Scientist: How does a small protein grip a surface that is greasy and positively charged at once? The target is the MmcQ protein from Limosilactobacillus, possibly just one domain of it, and the binder is a 90-residue minibinder built from helices.
Target sequence: MDKAAILKLVAEKYNTQPEAVFKKYPDYKVLRHQRNRKWYGLLMDVTGDKLGLADQAEHAVLNVKLDPEQVAILQKAAGFLLAYHMNKQYWLSILIDQVSDQQIESLLDQSYRLTE
Starting binder sequence: MSKEEELKEFIKEMDELMEKFLEIVKENKNASPKEALKILKEYRKEMKKILKSFPGMEEDDYDSFFWEFYQKVFGYYDESYFDEFDKYFN

Co-folded model of the target and the binder:
């Protein structure tokens, strides 16, 4: 799943209008609830060296909020990383080109439900 | 106050606090990593003070405001500053 597909999914499923709120990173998109302003996702491009990977390529990264037990399990799995620049107990980074569409959709839904 | 009214007032306080602290960061662009960390710590301290005035709210209700501020500060300091910030917050 690419970034455009994620933005389309959250617009259609959750009526989310992704927000560009960072002047330095205008392509970062915040996914949040309108009522309470809580984030359920953050979509970014990050170079591999900043992610602790052995490359300098840009990676599409989706941060989601999950139950701490699930974060602890998934952070050990392929395609998942310790949360980039967010709390590592409650947030998880997803390399969206390395995780199945079905799993990304499931984790987004869990994050959305956890934060409503 | 209803829970929805309390939430609206809480959000207003959090928005105002973020604006105040973003101005402090703009005024302190030459801060060392440790001085910049103190600004983030003071922001979180002020968020906790505001929370005490809203009995229906919890720390989870301001978490996203903290991360928004945290990421916006990224626009004012070298990325190496976040090594210091992450040690404390993450």
């Amino acid at each position: 799943m690419d970034k455009a597909a994620i933005l389309k999914l959250v617009a259609e499923k959750y009526n989310t209008q992704p927000e560009a709120v960072f002047k330095k990173y205008p392509d970062y998109k915040v996914l949040r609830h309108q009522r309470n302003r809580k984030w359920y996702g953050l979509l970014m491009d990050v170079t591999g060296d900043k992610l602790g990977l052995a490359d300098q390529a840009e990676h599409a990264v989706l941060n989601v909020k999950l139950d701490p037990e699930q974060v602890a399990i998934l952070q050990k799995a392929a395609g998942f990383l310790l949360a980039y620049h967010m709390n590592k107990q409650y947030w998880l980074s997803i390399l969206i080109d390395q995780v199945s569409d079905q799993q990304i959709e499931s984790l987004l839904d869990q994050s959305y439900r956890l934060t409503e | 106050m209803s829970k929805e009214e309390e939430l609206k007032e809480f959000i207003k306080e959090m928005d105002e606090l973020m604006e105040k602290f973003l101005e402090i960061v703009k005024e302190n662009k030459n801060a060392s990593p440790k001085e910049a960390l103190k600004i983030l710590k003071e922001y979180r301290k002020e968020m906790k003070k505001i929370l005490k005035s809203f009995p229906g709210m919890e720390e989870d209700d301001y978490d996203s405001f903290f991360w928004e501020f945290y990421q916006k500060v990224f626009g004012y300091y070298d990325e190496s500053y976040f090594d210091e910030f992450d040690k404390y917050f993450n």
On the target's side, Phe22, Tyr25, Tyr28, Trp39, Leu42, Met44 and Met86 offer hydrophobic surface, while Arg32, Arg35, Arg37, Lys38, Lys50 and Lys65 bring positive charge. What does the binder set against them?

Colleague: Mostly acids around the rim and larger side chains between them. On the binder's helix 1, Glu4 and Asp15 form salt bridges with the target's Arg35 and Arg37. On helix 3, Asp60, Asp61, Asp63 and Glu68 pair with target lysines and Arg32, while Trp67, Tyr70 and Phe74 pack against the surface. Keep in mind that the complexes and the shifts in binding alike are computer predictions, not laboratory measurements.

Scientist: Take a double mutant first: valine in place of Glu4 and asparagine in place of Gln71. Glu4 has its salt bridge with the target's Arg35. Gln71, on helix 3, packs on the target's Phe22 and hydrogen-bonds to the backbone of His85.

Colleague: The modelled interaction stays about level, so the parent sequence is unchanged. Val4 has no steady contact with the target. Asn71 keeps both of glutamine's contacts and adds a hydrogen bond to the His85 side chain, while the binder's Trp67 stops packing on the target's Trp39. Asparagine is also small and polar, which probably explains why it behaves so much like glutamine.

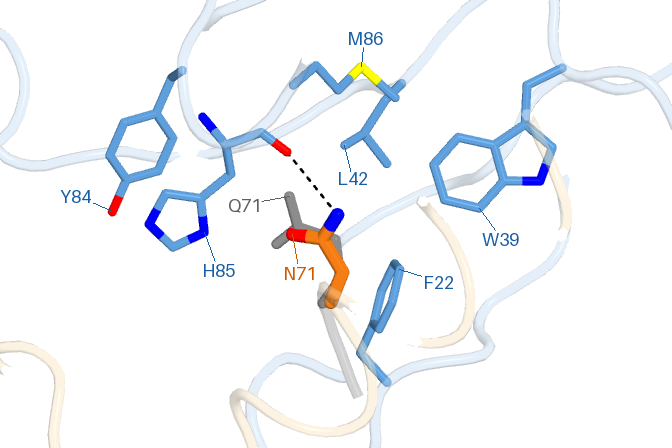
Close-up of asparagine in place of Gln71, with the old side chain gray, the new one orange and target residues including Phe22, His85 and Met86 in blue. These views use one predicted model apiece and draw its polar contacts as dashes; the description keeps to bonds found in a majority of the models.

Scientist: Now lysine in place of Gln71, together with leucine in place of Phe89. Gln71 has the contacts just described, and Phe89, on helix 4, only grazes the target's Asn87.

Colleague: Here the modelled interaction gets weaker, and neither substitution is kept. Lys71 still packs on the target's Phe22 and hydrogen-bonds to His85, but no longer to its backbone. Leu89 has no steady contact. Further away, the binder's Asp60 loses its salt bridge with the target's Lys38, and Phe65 comes off Arg37. A likely factor is that lysine adds positive charge opposite a surface already rich in it, though the pair can't be separated.

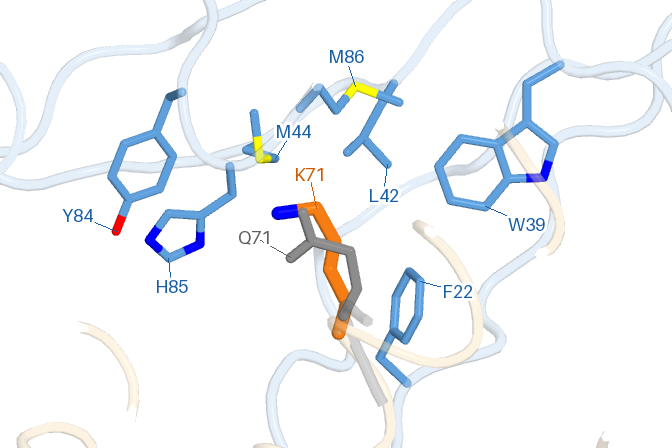
Close-up of lysine in place of Gln71, with target residues including Phe22, Trp39, Met44 and His85.

Scientist: And phenylalanine in place of Gln71, on its own?

Colleague: With that mutant the modelled interaction gets stronger, and Phe71 becomes part of the parent sequence. The new ring packs on the target's Phe22, Tyr28, Trp39, Leu42, Met44, His85 and Met86, where glutamine packed on Phe22 alone. The hydrogen bond to the His85 backbone goes, and so does the binder's Asp63 salt bridge with Lys65. Presumably a large aromatic side chain suits this greasy patch better than a polar one.

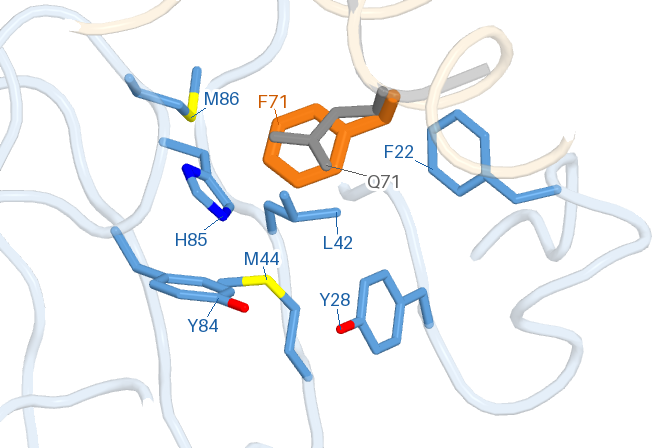
Close-up of phenylalanine in place of Gln71, with target residues including Phe22, Tyr28, Leu42, Met44 and Met86.

Scientist: Over to helix 1, with glutamine in place of Leu7. The leucine packs on the target's Arg35 and Asn36.

Colleague: There is little to separate this mutant from the parent sequence in predicted binding, so Leu7 stays. Gln7 still packs on the target's Asn36 and exchanges its packing on Arg35 for a hydrogen bond. Both target residues are polar, so a polar partner plausibly serves about as well as a greasy one.

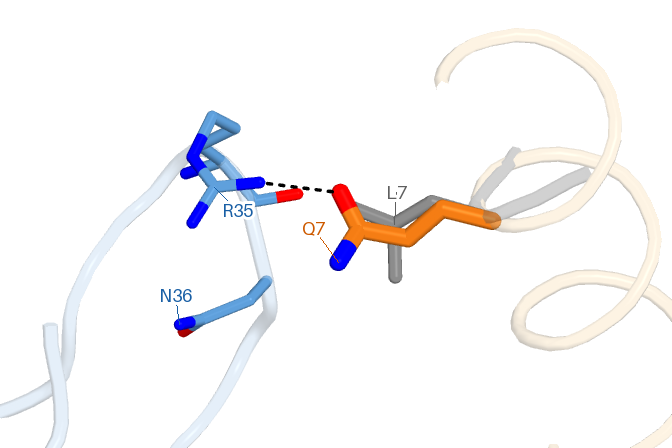
Close-up of glutamine in place of Leu7, with the target's Arg35 and Asn36.

Scientist: Next, methionine in place of Glu68 on helix 3. The glutamate forms a salt bridge with the target's Arg32 and packs on Trp39.

Colleague: Again the modelled interaction barely moves, and Glu68 remains. Met68 packs on the target's Val21, Arg32 and Trp39. The binder's Asp60 also loses its salt bridge with Lys38, while Asp61 begins to pack on that lysine. The likely story is a trade, with charge pairing given up for hydrophobic packing.

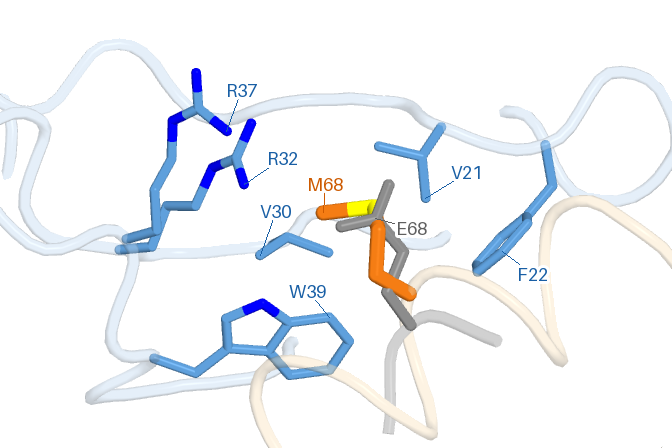
Close-up of methionine in place of Glu68, with target residues including Val21, Arg32 and Trp39.

Scientist: Back at position 4, what about phenylalanine in place of Glu4, which removes the salt bridge with the target's Arg35?

Colleague: No real change in the modelled interaction, and the glutamate is retained. Phe4 makes no steady contact with the target. That suggests the Arg35 salt bridge adds little to the prediction, perhaps because it sits at the edge of the interface.

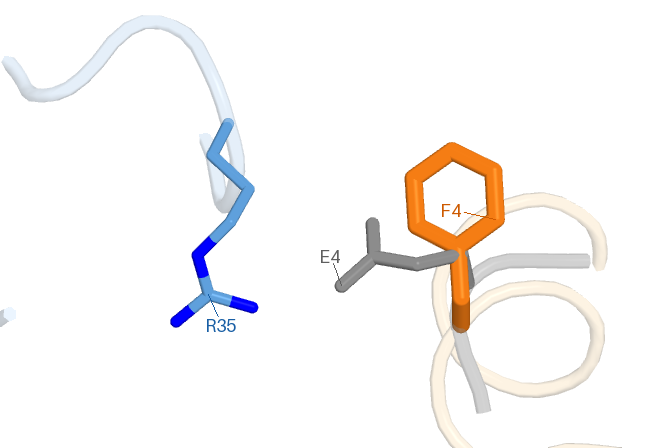
Close-up of phenylalanine in place of Glu4, with the target's Arg35.

Scientist: Glutamine in place of Glu79, then. That glutamate is on helix 4, where it packs on the target's Lys50 and forms a salt bridge with it.

Colleague: This one also comes out about even in predicted binding, and Glu79 stays. Gln79 leaves Lys50 and hydrogen-bonds to the target's Tyr25, Tyr84 and His85 instead. Glutamine has no charge to offer a lysine, but its new hydrogen bonds may make up the difference.

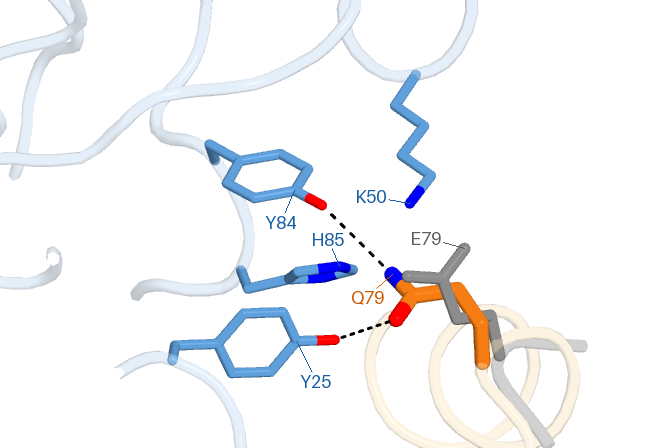
Close-up of glutamine in place of Glu79, with the target's Tyr25, Lys50, Tyr84 and His85.

Scientist: Now a helix 1 pair: tyrosine in place of Glu4 and glutamine in place of Leu7. The old residues give the salt bridge with the target's Arg35 and the packing on Arg35 and Asn36.

Colleague: The prediction hardly shifts, so neither substitution is carried forward. Tyr4 packs on the target's Arg35, Gln7 packs on Asn36 only, and the binder's Asp63 regains its salt bridge with Lys65. This end of helix 1 seems tolerant, as the earlier mutants at both positions also suggest.

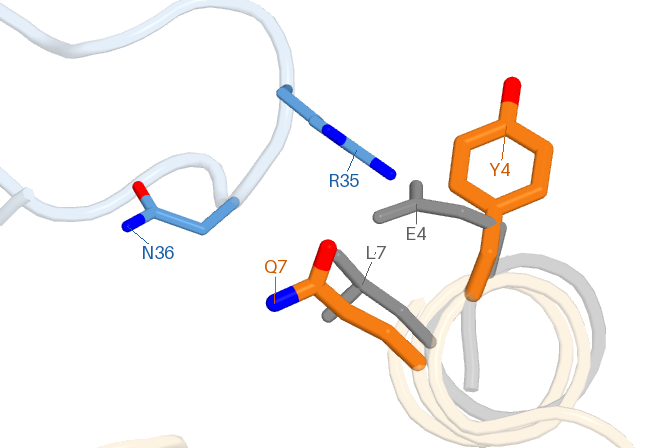
Close-up of tyrosine in place of Glu4 and glutamine in place of Leu7, with the target's Arg35 and Asn36.

Scientist: Isoleucine in place of Tyr70? The tyrosine is on helix 3 and packs on the target's His85.

Colleague: The modelled interaction gets weaker, and Tyr70 is kept. Ile70 has no steady contact with the target. Nearby, the binder's Ser64 loses its hydrogen bond to the backbone of Trp39, and Asp60 loses its salt bridge with Lys38. Isoleucine is smaller and has no aromatic ring, which probably costs it the packing on His85.

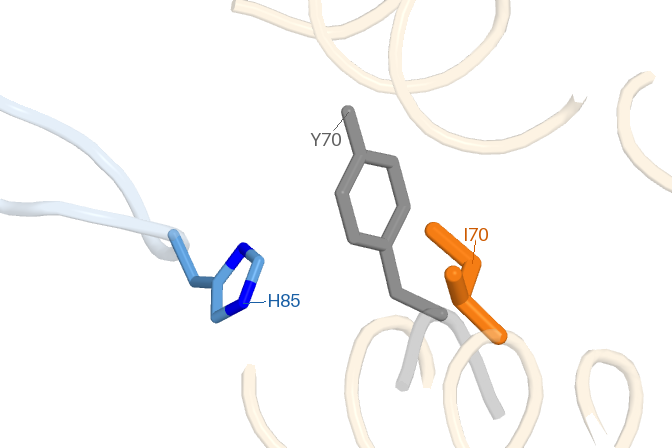
Close-up of isoleucine in place of Tyr70, with the target's His85.

Scientist: What about phenylalanine in place of Met57, a loop residue with no steady contact to the target?

Colleague: The mutant and the parent sequence are predicted to bind about equally well, and Met57 stays. Phe57 doesn't reach the target either, so a neutral result is unsurprising.

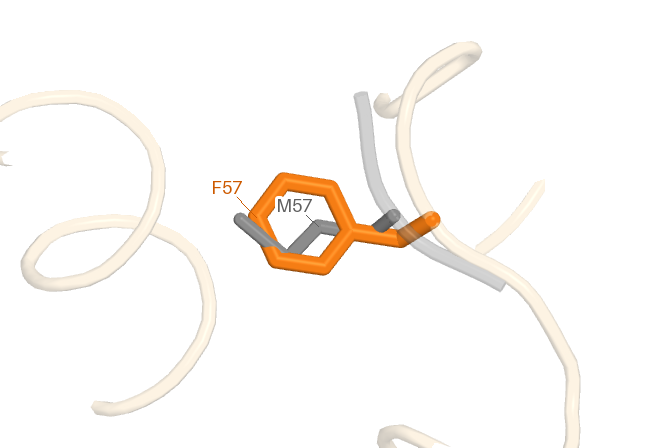
Close-up of phenylalanine in place of Met57, with no target residue near enough to be drawn.

Scientist: On helix 4, serine in place of Asp86. The aspartate hydrogen-bonds to the target's His85 and packs on it.

Colleague: Predicted binding is much the same, so the aspartate remains. Ser86 makes no steady contact, and the binder's Asn90 also loses its hydrogen bond to the His85 backbone. Serine is shorter and uncharged, which fits the lost contacts. Why losing them costs so little isn't clear from the model.

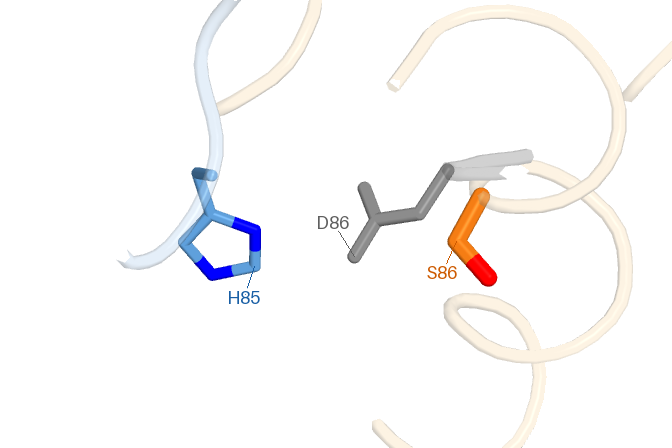
Close-up of serine in place of Asp86, with the target's His85.

Scientist: Alanine in place of Ser64, on helix 3? The serine packs on the target's Lys38 and Trp39 and hydrogen-bonds to the backbone of Trp39.

Colleague: The modelled interaction holds steady, and Ser64 is retained. Ala64 packs on the target's Lys38 only. Alanine can't make the serine's side-chain hydrogen bond, so that bond appears to count for little here.

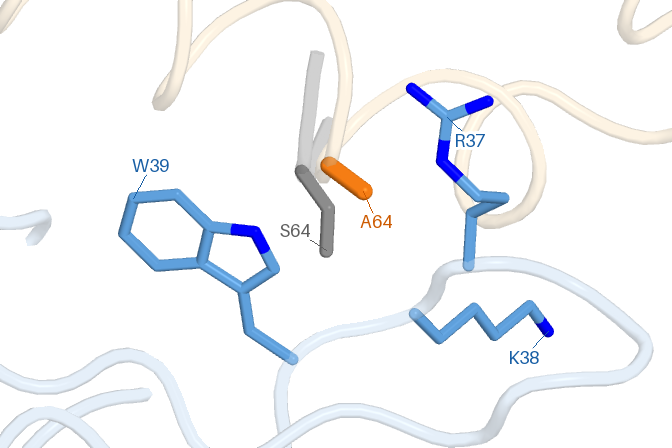
Close-up of alanine in place of Ser64, with the target's Arg37, Lys38 and Trp39.

Scientist: Then asparagine in place of Trp67. The tryptophan, also on helix 3, packs on the target's Trp39, Met86 and Asn87.

Colleague: The modelled interaction gets stronger, and Asn67 enters the parent sequence beside Phe71. Asn67 still packs on the target's Trp39 and Met86 but gives up Asn87. The contact list offers no gain to account for the improvement. It does suggest that the bulk of tryptophan isn't needed at this spot.

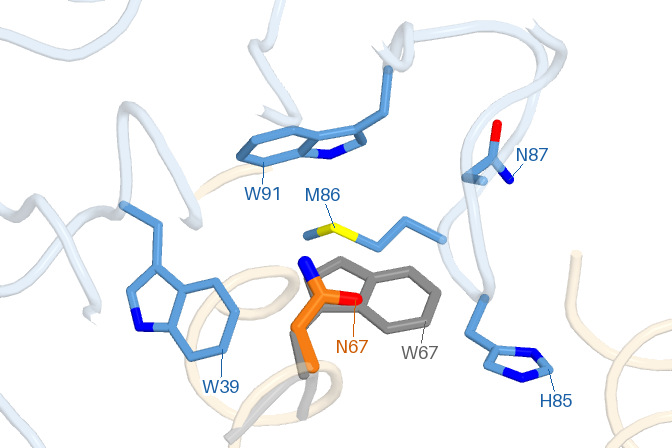
Close-up of asparagine in place of Trp67, with target residues including Trp39, Met86 and Asn87.

Scientist: Another helix 3 pair: glutamate in place of Asp63 and methionine in place of Phe74. Asp63 forms a salt bridge with the target's Lys65 and a hydrogen bond to Trp91, while Phe74 packs on Tyr25 and His85.

Colleague: Together they make the modelled interaction stronger, and both are carried forward. Glu63 and Met74 keep the same partners as the residues they replace. The one listed gain is elsewhere, a salt bridge between the binder's Asp86 and the target's Lys88. Both swaps preserve character, acid for acid and hydrophobic for hydrophobic, but the contacts don't show which one helps.

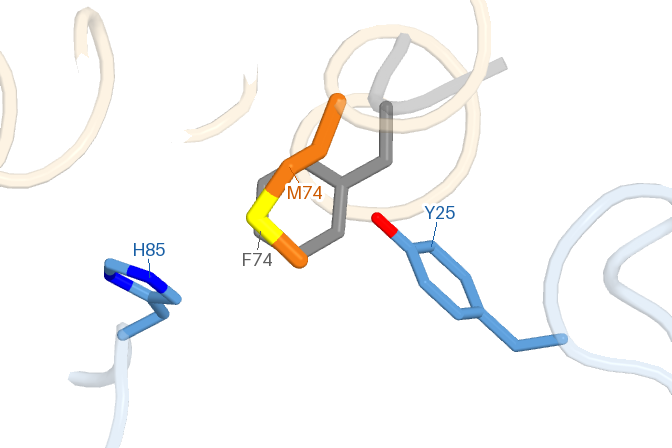
Close-up of methionine in place of Phe74, with the target's Tyr25 and His85.

Scientist: At the binder's C-terminus, serine in place of Asn90? The asparagine side chain hydrogen-bonds to the backbone of the target's His85 and Asn87, the residue packs on Met86 and Asn87, and its backbone pairs with that of Lys88.

Colleague: That leaves predicted binding roughly where it was, so Asn90 stays. Ser90 keeps the packing on the target's Met86 and the backbone pairing with Lys88, and loses the rest. The contacts that survive the shorter side chain may be enough.

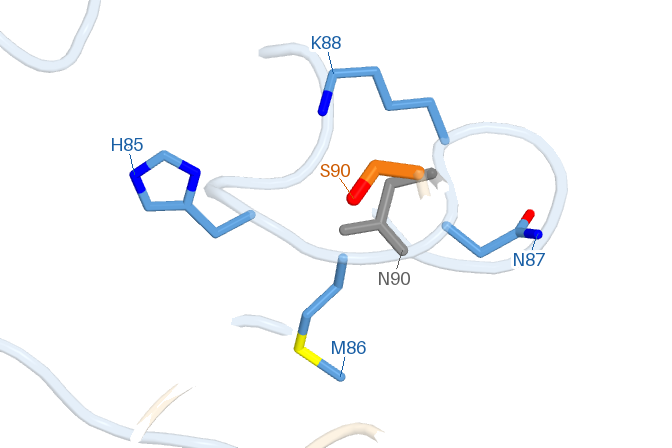
Close-up of serine in place of Asn90, with the target's His85, Met86, Asn87 and Lys88.

Scientist: Now tyrosine in place of Gly75 with aspartate in place of Glu79. Gly75, on helix 3, only brushes the target's Lys24 and Tyr25. Glu79 packs on Lys50, forms a salt bridge with it and hydrogen-bonds to Tyr84.

Colleague: The pair is predicted to be on a par with the parent sequence, and neither is adopted. Tyr75 packs on the target's Lys23 and Lys24. Asp79 forms salt bridges with Lys24 and Lys50 and also contacts Tyr25. Against that, the binder's Phe71 loses Met44, Met74 loses His85, and Asp86 loses its salt bridge with Lys88. Gains and losses may simply cancel.

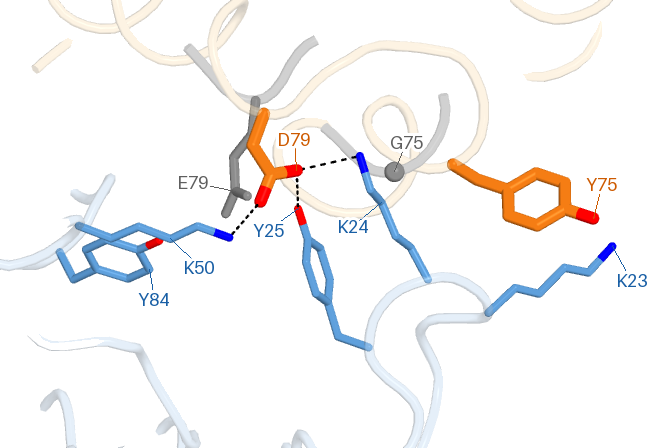
Close-up of tyrosine in place of Gly75 and aspartate in place of Glu79, with target residues including Lys23, Lys24, Tyr25 and Lys50.

Scientist: And alanine in place of Gly75 by itself?

Colleague: The modelled interaction is again about unchanged, and the glycine stays. Ala75 packs on the target's Lys24, while the binder's Glu79 gives up its salt bridge with Lys50 for a hydrogen bond to His85. A methyl group adds only a little surface, which fits a small effect.

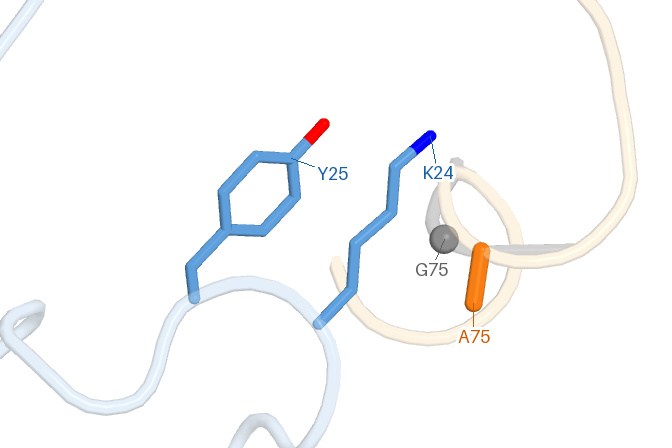
Close-up of alanine in place of Gly75, with the target's Lys24 and Tyr25.

Scientist: Consider alanine in place of Phe71 with isoleucine in place of Phe89. Phe71 has its broad packing from Phe22 across to Met86, and Phe89 still only grazes Asn87.

Colleague: The modelled interaction gets weaker, and both phenylalanines are kept. Ala71 packs on the target's Phe22 alone. Ile89 does gain packing on His85 and Met86, yet the pair still falls behind. Alanine is too small to cover what the ring covered, the probable cause, although the two changes aren't tested apart.

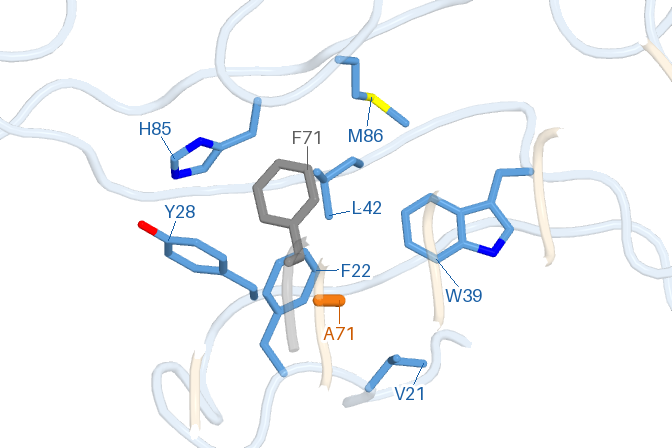
Close-up of alanine in place of Phe71, with target residues including Phe22, Tyr28, Trp39, Leu42 and Met86.

Scientist: So which sequence stands at the end?

Colleague: The one carrying Glu63, Asn67, Phe71 and Met74, which is predicted to bind far better than the starting design.
Final binder sequence: MSKEEELKEFIKEMDELMEKFLEIVKENKNASPKEALKILKEYRKEMKKILKSFPGMEEDDYESFFNEFYFKVMGYYDESYFDEFDKYFN

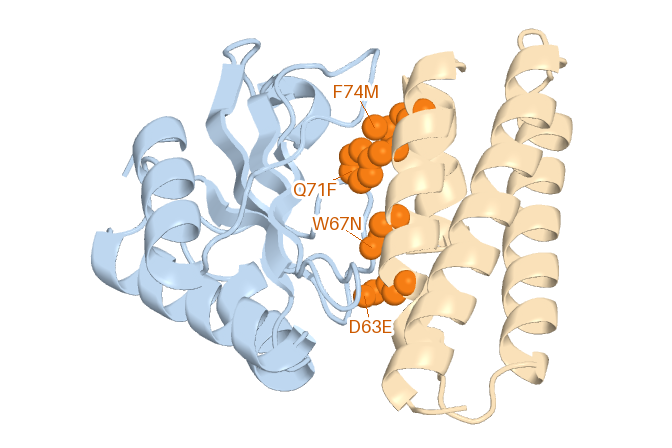
The whole final complex, target in pale blue and binder in pale orange, with the side chains that differ from the start shown as orange spheres.

Scientist: What does this target want from a binder, then?

Colleague: The predictions favor a helix 3 that carries the interface. Position 71 faces the hydrophobic patch and wants a large aromatic side chain: phenylalanine is favored over glutamine, while lysine and alanine each appear in weaker mutants, though always alongside a change at Phe89. Position 70 favors tyrosine over isoleucine, against the target's His85. At position 67, the smaller, polar asparagine is preferred to tryptophan, so more bulk isn't always better. Glutamate at 63 and methionine at 74 are favored as a pair, with the credit unassigned.

Scientist: And all those acids?

Colleague: They match the target's positive charge, but no single tested salt bridge looks essential. Glu4, Glu68 and Glu79 can each be replaced with little predicted effect, as can Asp86. Asp15, Asp60 and Asp61 are never substituted, so their worth remains open. Positions 7, 57, 64, 75 and 90 also look tolerant of the changes tried. What the predictions advise against is a small or positively charged residue at 71, or losing the aromatic ring at 70.